# Reading a minibinder's interface with a bacterial transcriptional regulator

The starting design is a three-helix minibinder of 79 residues, set against a transcriptional regulator from Gammaproteobacteria.

Target: MTDKKQLTEMDNAPKLWFTSGELAAIGKEKADDPTRYPEYKEMDIPTTAKGVRVRLESITALHPHFRKKNPNKRGDLYHIDAFKVILNTDEKELIKQNTLSSESADLNLLLEIYKSLSVEKRKVLLKNALTMKQEELD

Starting design: SSEEEEEEEEEVEQALANILMMRMLMLLMIPFRPSNLRLYRRLRRISRMLLEIFRRQGDEEMARVVARFLRKVERRINA

Computed backbone of the complex, before any changes:
């Protein structure tokens, strides 16, 4: 019996960087069998390729270290830890630090209204808000 | 087909825009004090992304509005 254990253990470093397609497959496998990926237990990984792409683009917009070029193929690689990021937390933290606590209800109402609007109405809302608010930068 | 791929990319891009617009609206609740560079850098990054998306969509009205805002934010950062 030859000792092959040393070589195998040297090659077992965990993979951390994936394509969006690989992450969607992981998300689906995790949903189908919750015990399949115990290392990803606390991660909310979407189960469709479209859902993964939207979430990764939104996360990496403000956390670019979770994205890098794929040296061998088209598209990007994404770090699996991107799925530990809670969306909008940075904005909520900035708001908490810079506004009165009574304005939390106003934020929640704003978000509920926004979610109920069509894309075109969302654009109108943003346009009007920017037009009024930009005066503070003058 | 390439038409189906283009439609999916447009759907993904619009979903991203919806999130970025929401983030922008949240940050606009904050008073624009002269010293808040962290806020202005965040607004600059989101504005740049939205501007690119609106230009690709051919939404010239929204692109004009965001570009004007972005210029004011950049002046505040560089002041």
């Amino acid at each position: 019996m030859t000792d092959k254990k040393q070589l195998t253990e040297m090659d077992n470093a965990p993979k951390l960087w994936f394509t969006s397609g690989e992450l969607a497959a992981i998300g689906k496998e995790k949903a189908d069998d919750p015990t399949r990926y115990p290392e990803y237990k606390e991660m909310d990984i979407p189960t469709t390729a479209k859902g993964v792409r939207v979430r990764l683009e939104s996360i990496t917009a403000l956390h670019p270290h979770f994205r890098k070029k794929n040296p061998n193929k088209r598209g990007d690689l994404y770090h699996i830890d991107a799925f530990k990021v809670i969306l909008n937390t940075d904005e909520k933290e900035l708001i908490k630090q810079n506004t009165l606590s009574s304005e939390s209800a106003d934020l929640n109402l704003l978000l509920e209204i926004y979610k109920s609007l069509s894309v075109e109405k969302r654009k109108v809302l943003l346009k009007n808000a920017l037009t009024m608010k930009q005066e503070e930068l003058d | 087909s390439s038409e189906e791929e283009e439609e999916e990319e447009e759907e993904v891009e619009q979903a991203l825009a919806n999130i970025l617009m929401m983030r922008m609206l949240m940050l606009l609740m904050i008073p624009f004090r002269p010293s808040n560079l962290r806020l202005y850098r965040r607004l600059r990054r989101i504005s740049r992304m939205l501007l690119e998306i609106f230009r690709r969509q051919g939404d010239e009205e929204m692109a004009r509005v965001v570009a004007r805002f972005l210029r004011k934010v950049e002046r505040r950062i560089n002041a």

Helix 1 lays M21, M22, L25, M26 and M29 against a largely nonpolar target surface that includes L107, L111, Y114 and L126. Its early turns reach target K50, R53 and V54. Helix 2 touches target A61, L62 and D90, while helix 3 follows target K127, L130, Q134 and L137.

All structures here, and all verdicts on whether a swap strengthens, weakens or maintains binding, come from computation, not measurement. Each design adds its swaps to the working design, the best binder so far.

## Design 1: E8D/R33Q

What does E8D/R33Q do to the starting design?

Prediction: The pair is harmless and is not kept. Binder D8 forms a salt bridge with target K50, which E8 only grazed, while Q33 gives up a faint touch on target N98.

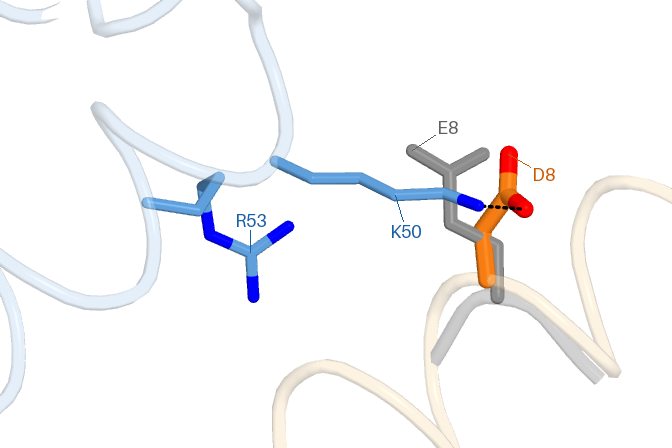
E8D near target K50 and R53, with the old side chain gray, the new one orange and target residues blue. These views use one predicted model apiece and draw its polar contacts as dashes; some don't hold up in repeat predictions, and the text doesn't count them.

## Design 2: V65T/K72L

How does helix 3 take V65T/K72L?

Prediction: The modelled interface holds steady, so the working design stays. Binder T65 meets target K127 and L130 as valine did. Binder L72 still rests on target Q134 and L137, suggesting that the lost salt bridge to target D138 is dispensable.

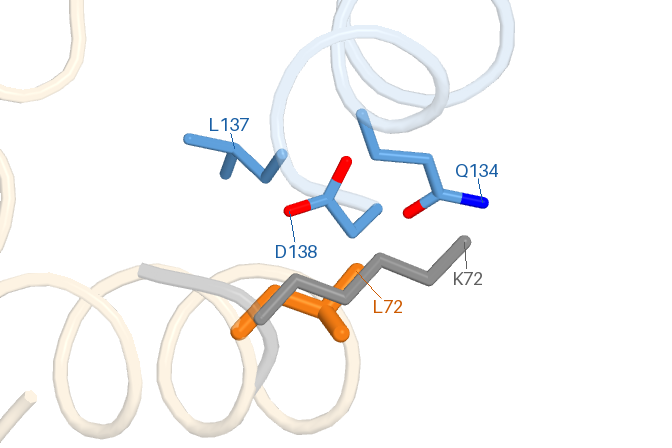
K72L beside target Q134, L137 and D138.

## Design 3: L28F/F32H

What follows from L28F/F32H?

Prediction: Stability is about unchanged, and neither swap is kept. Binder F28 retains leucine's contacts with target A129, L130 and K133. Binder H32 trades contact with target E136 for a hydrogen bond to K133, and the binder shifts position.

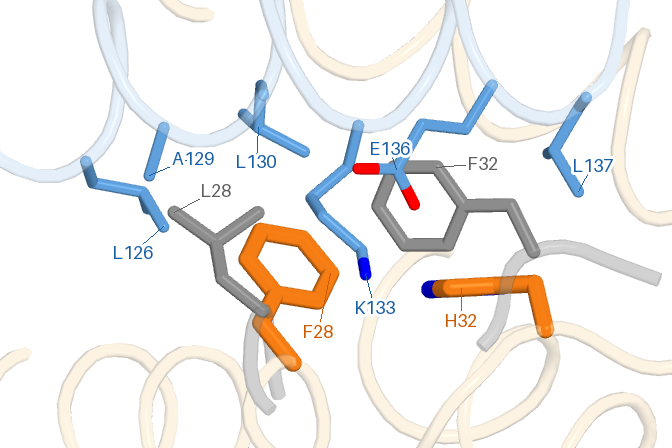
L28F/F32H with target A129, L130, K133, E136 and L137.

## Design 4: M49K/F54L

Does M49K/F54L matter on helix 2?

Prediction: It makes little difference and is set aside. Binder K49 leaves target A61 and sits near the like charge of R67, while binder L54 nearly loses target K123. Neither original contact appears essential.

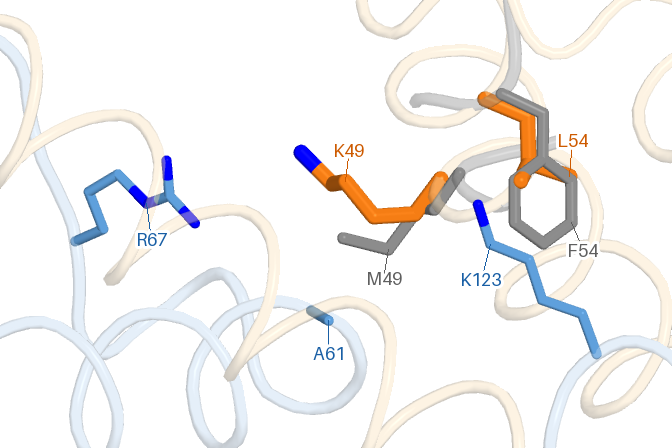
M49K/F54L near target A61, R67 and K123.

## Design 5: L25Y/E61K

How does the complex respond to L25Y/E61K?

Prediction: The modelled interface deteriorates, and the pair is dropped. Binder L25 nestled against target Y114, L125 and L126; in a shifted pose, tyrosine meets L125 and A129. Binder K61 draws away from target K127. A bulky polar ring in a nonpolar site, charge repulsion, or both could be responsible.

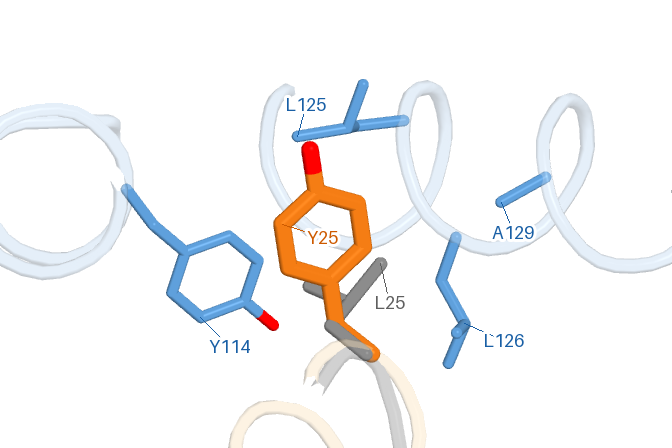
L25Y among target Y114, L125, L126 and A129, with the old binder overlaid on the new pose.

## Design 6: R23H/R45Q

What happens with R23H/R45Q?

Prediction: Binding is essentially preserved, and the working design stands. Binder H23 loses hydrogen bonds to target S58 and N88, and Q45 loses one to target A61. New salt bridges from binder R38 and R42 to target E93 and E91 may compensate.

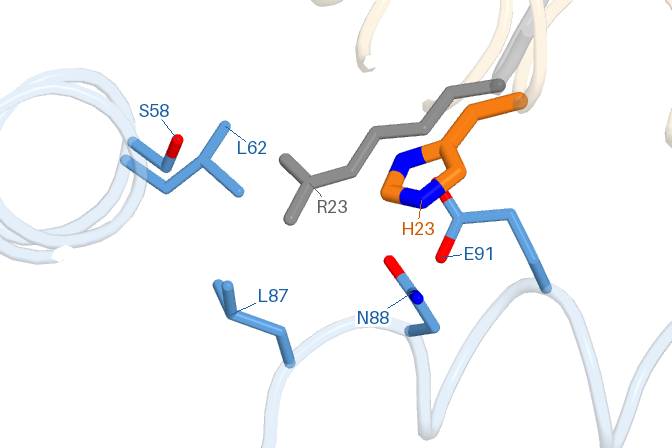
R23H near target S58, N88 and E91.

## Design 7: E11A/V12R

What does E11A/V12R do early in helix 1?

Prediction: It stabilizes the complex and becomes the working design. Binder A11 loses the salt bridge to target K50, and position 12 leaves target K50, R53 and V54 for H63. The pose changes, bringing binder L16 and I19 onto target L62. Arginine may disfavor the old, positively charged site, though neither swap is tested alone.

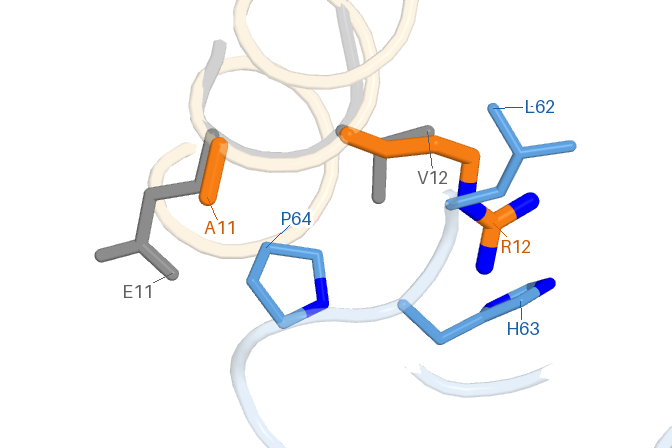
E11A/V12R near target L62, H63 and P64, with the old binder overlaid on the new pose.

## Design 8: Q14W/K72T

How does Q14W/K72T fare?

Prediction: The pair is harmful and is discarded. Binder W14 touches target V119, as glutamine did. Binder T72 loses the salt bridge to target D138 but hydrogen-bonds to Q134. K72L lost that bridge harmlessly, so weaker packing elsewhere, including binder Y40 on target L137, may matter more.

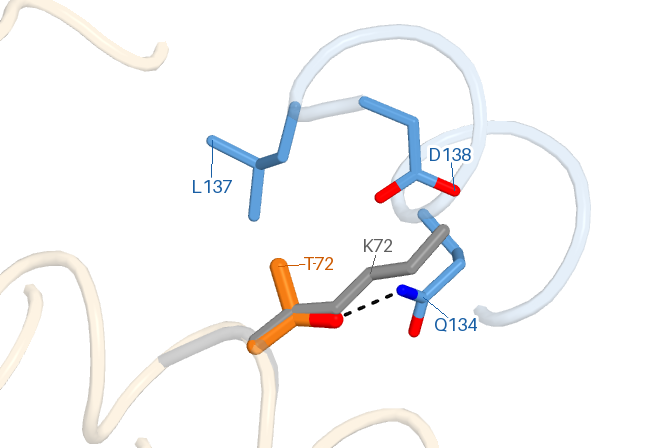
K72T beside target Q134, L137 and D138, with the old binder overlaid on the new pose.

## Design 9: M26K/E52D

What is the effect of M26K/E52D?

Prediction: The complex is destabilized, so both swaps go. Binder K26 keeps methionine's contacts with target L107 and L111 and adds I95, while the pose shifts. Position 52 has no lasting contact either way, making a charge among nonpolar side chains the likelier cause.

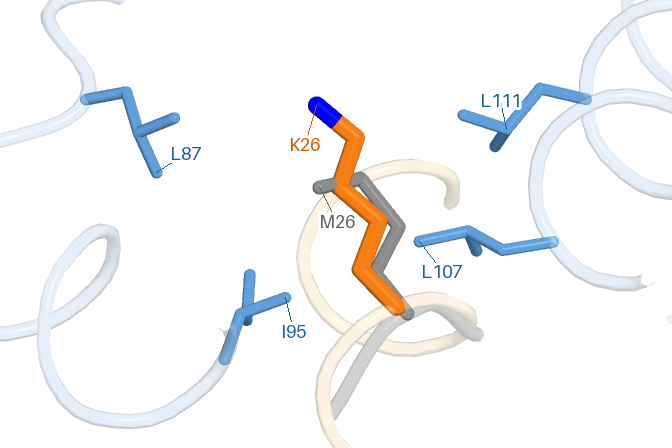
M26K among target I95, L107 and L111, with the old binder overlaid on the new pose.

## Design 10: R12V/M26R

Where does R12V/M26R lead?

Prediction: The modelled interface deteriorates, and the working design is retained. Binder V12 returns from target H63 to V54 as the pose moves. Binder R26 touches target I95 and L111 but loses L107. Either the reversal or the charge at 26 could explain the decline.

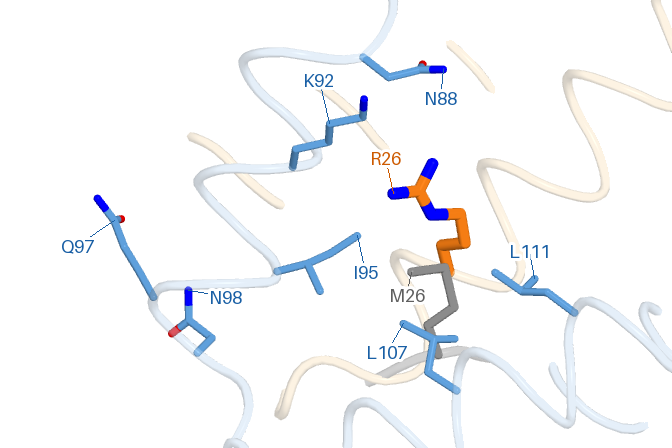
M26R near target I95, L107 and L111.

## Design 11: R42W/F69Y

What comes of R42W/F69Y?

Prediction: The modelled interface improves, and both swaps carry forward. Binder R42 only brushed target Q97, whereas tryptophan spreads across I86, D90, E91 and L94. Binder Y69 keeps phenylalanine's contacts with target L130, Q134 and L137. The broad indole ring plausibly helps, but the pose also changes, bringing binder R12 to target W17.

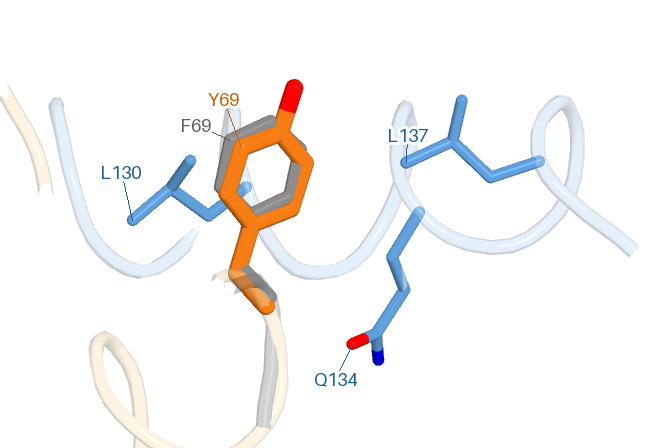
F69Y against target L130, Q134 and L137, with the old binder overlaid on the new pose.

## Design 12: E9W/R56E

How does E9W/R56E affect binding?

Prediction: It destabilizes the complex and is not adopted. Binder W9 loses glutamate's contacts with target L16 and H79, while E56 removes a like-charge approach to target K84. Binder R23 also loses its hydrogen bond to target N88, so the cost may arise away from the swaps.

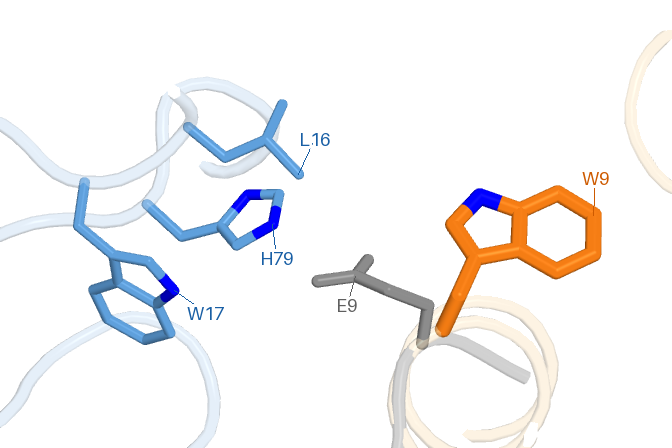
E9W near target L16, W17 and H79.

## Design 13: E9D/V65I

What changes with E9D/V65I?

Prediction: The pair is harmless but is not retained. Binder I65 meets target K127 and L130 as valine did. Binder D9 loses target L16 and H79, suggesting that losing those contacts does not by itself explain the E9W/R56E result.

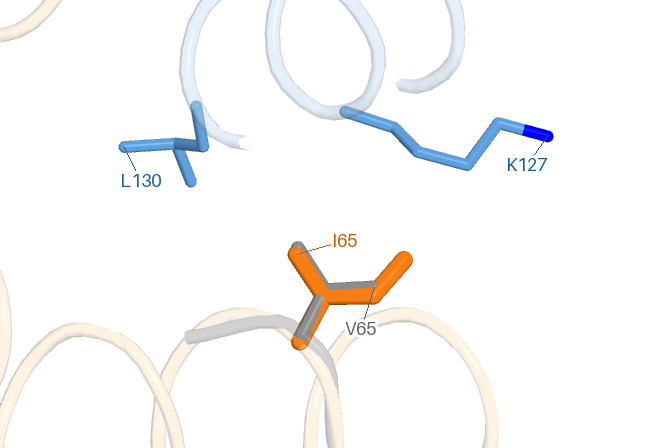
V65I beside target K127 and L130.

## Design 14: M22A/F32S

What is the result of M22A/F32S?

Prediction: The pair is helpful and joins the working design. Binder A22 keeps target Y114 but releases L111. Binder S32 gives up packing on target K133 and L137 and hydrogen-bonds to E136, while binder I30 gains a backbone hydrogen bond to target K133. Smaller side chains may let this region settle better.

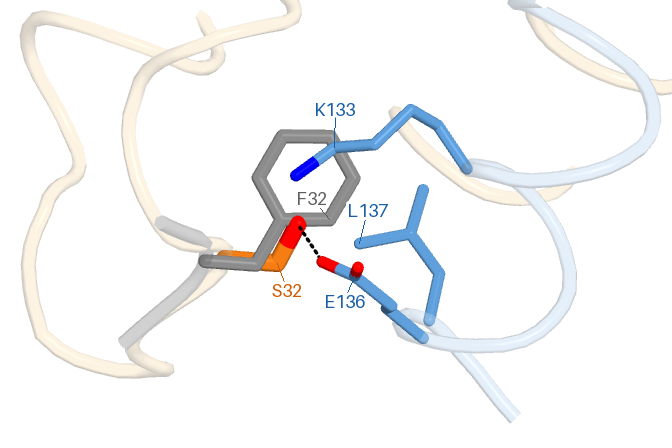
F32S near target K133, E136 and L137.

## Design 15: E10D/R23H

How does the working design take E10D/R23H?

Prediction: The modelled interface deteriorates sharply, and the pair is dropped. Position 10 makes no stable contact either way. Binder R23 lay on target I86, hydrogen-bonded to N88 and formed a salt bridge with E91; histidine instead touches V85 and L87. R23H was tolerated in design 6, so arginine's value probably depends on the pose.

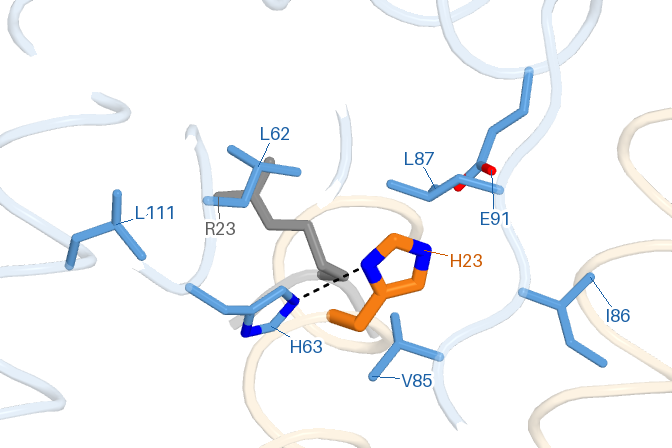
R23H near target V85, I86, L87 and E91.

## Design 16: L27V/Y69H

What does L27V/Y69H bring?

Prediction: It is very harmful and is left behind. Binder V27 scarcely reaches target E91, where leucine rested. Binder H69 keeps target L130 but loses Q134 and L137. Both side chains may be too short to fill their sites.

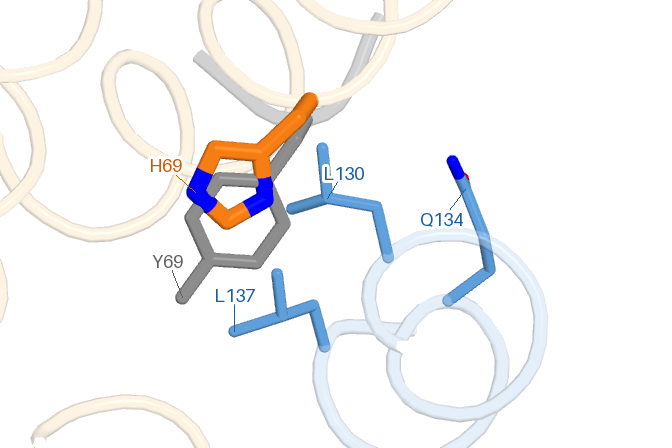
Y69H with target L130, Q134 and L137.

## Design 17: E7F/E61P

How does E7F/E61P play out?

Prediction: The complex is strongly destabilized, so the working design stays. Position 7 remains without a regular target partner. Binder P61 loses glutamate's salt bridge to target K127, and proline may also disturb the start of helix 3. Farther away, binder R12 loses its hydrogen bond to target H65.

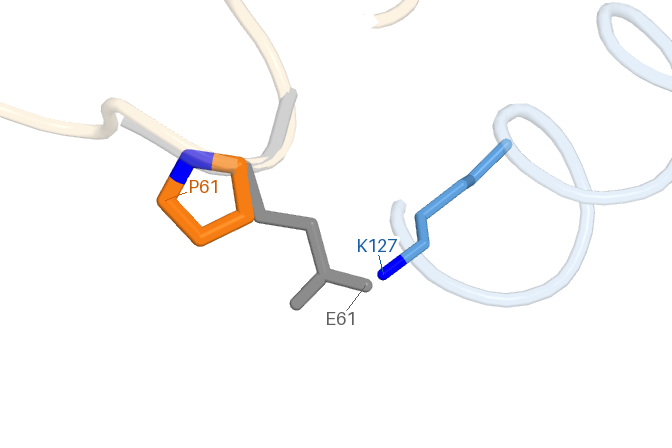
E61P beside target K127.

## Design 18: E13R/R56N

What is the outcome of E13R/R56N?

Prediction: Stability falls steeply, and neither swap is kept. Neither new side chain holds a target contact, and binder N56 removes the like-charge approach to target K84. These local changes do not explain the drop, although binder R23 loses target I86 and N88.

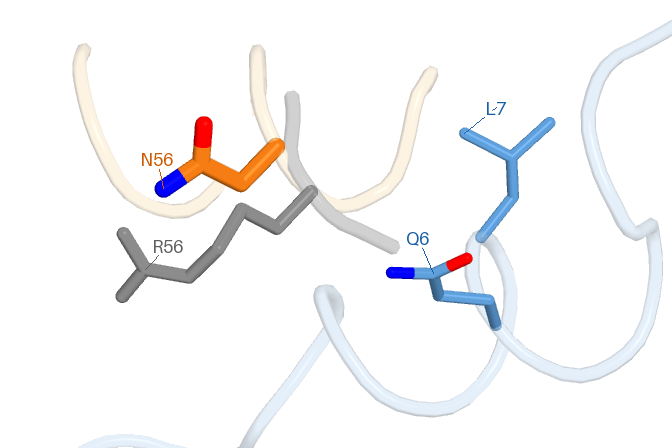
R56N with target Q6 and L7.

## The final design

The best overall is design 14, carrying E11A/V12R/M22A/F32S/R42W/F69Y. It is predicted to bind far better than the start, with a confidently modelled interface.

Final design: SSEEEEEEEEAREQALANILMARMLMLLMIPSRPSNLRLYRWLRRISRMLLEIFRRQGDEEMARVVARYLRKVERRINA

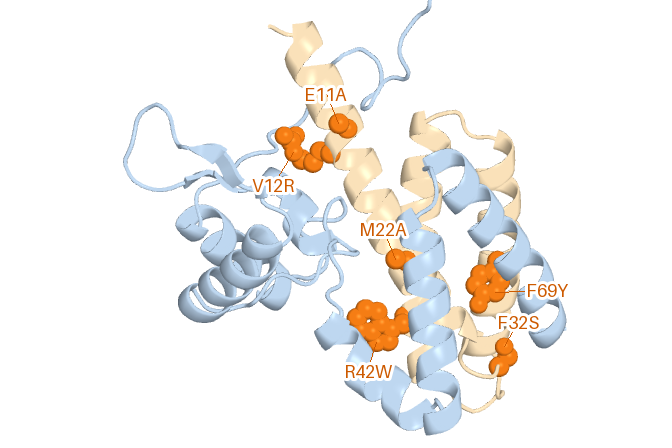
The final complex, with the target pale blue, the binder pale orange and changed side chains as orange spheres.

## What this target wants

The predictions favor a nonpolar core on binder helix 1, with M21, L25, M26 and M29 covering target L107, L110, L111, Y114 and L126. Around it, they favor binder R12 near target W17, H65 and F66; R23 reaching target N88 and E91; and W42 over target I86 and L94. On helix 3, they favor phenylalanine or tyrosine at 69 against target L130 and L137, and glutamate at 61 facing target K127. Small residues suit binder positions 22 and 32, while 65 accepts valine, threonine or isoleucine.

The predictions argue against positive charge at binder position 26, tyrosine at 25, lysine or proline at 61, and shorter side chains at 27 and 69 or, in the final pose, 23. Both designs replacing binder R56 also fare worse, for unclear reasons. Because every swap comes with a partner, these single-position preferences remain inferences.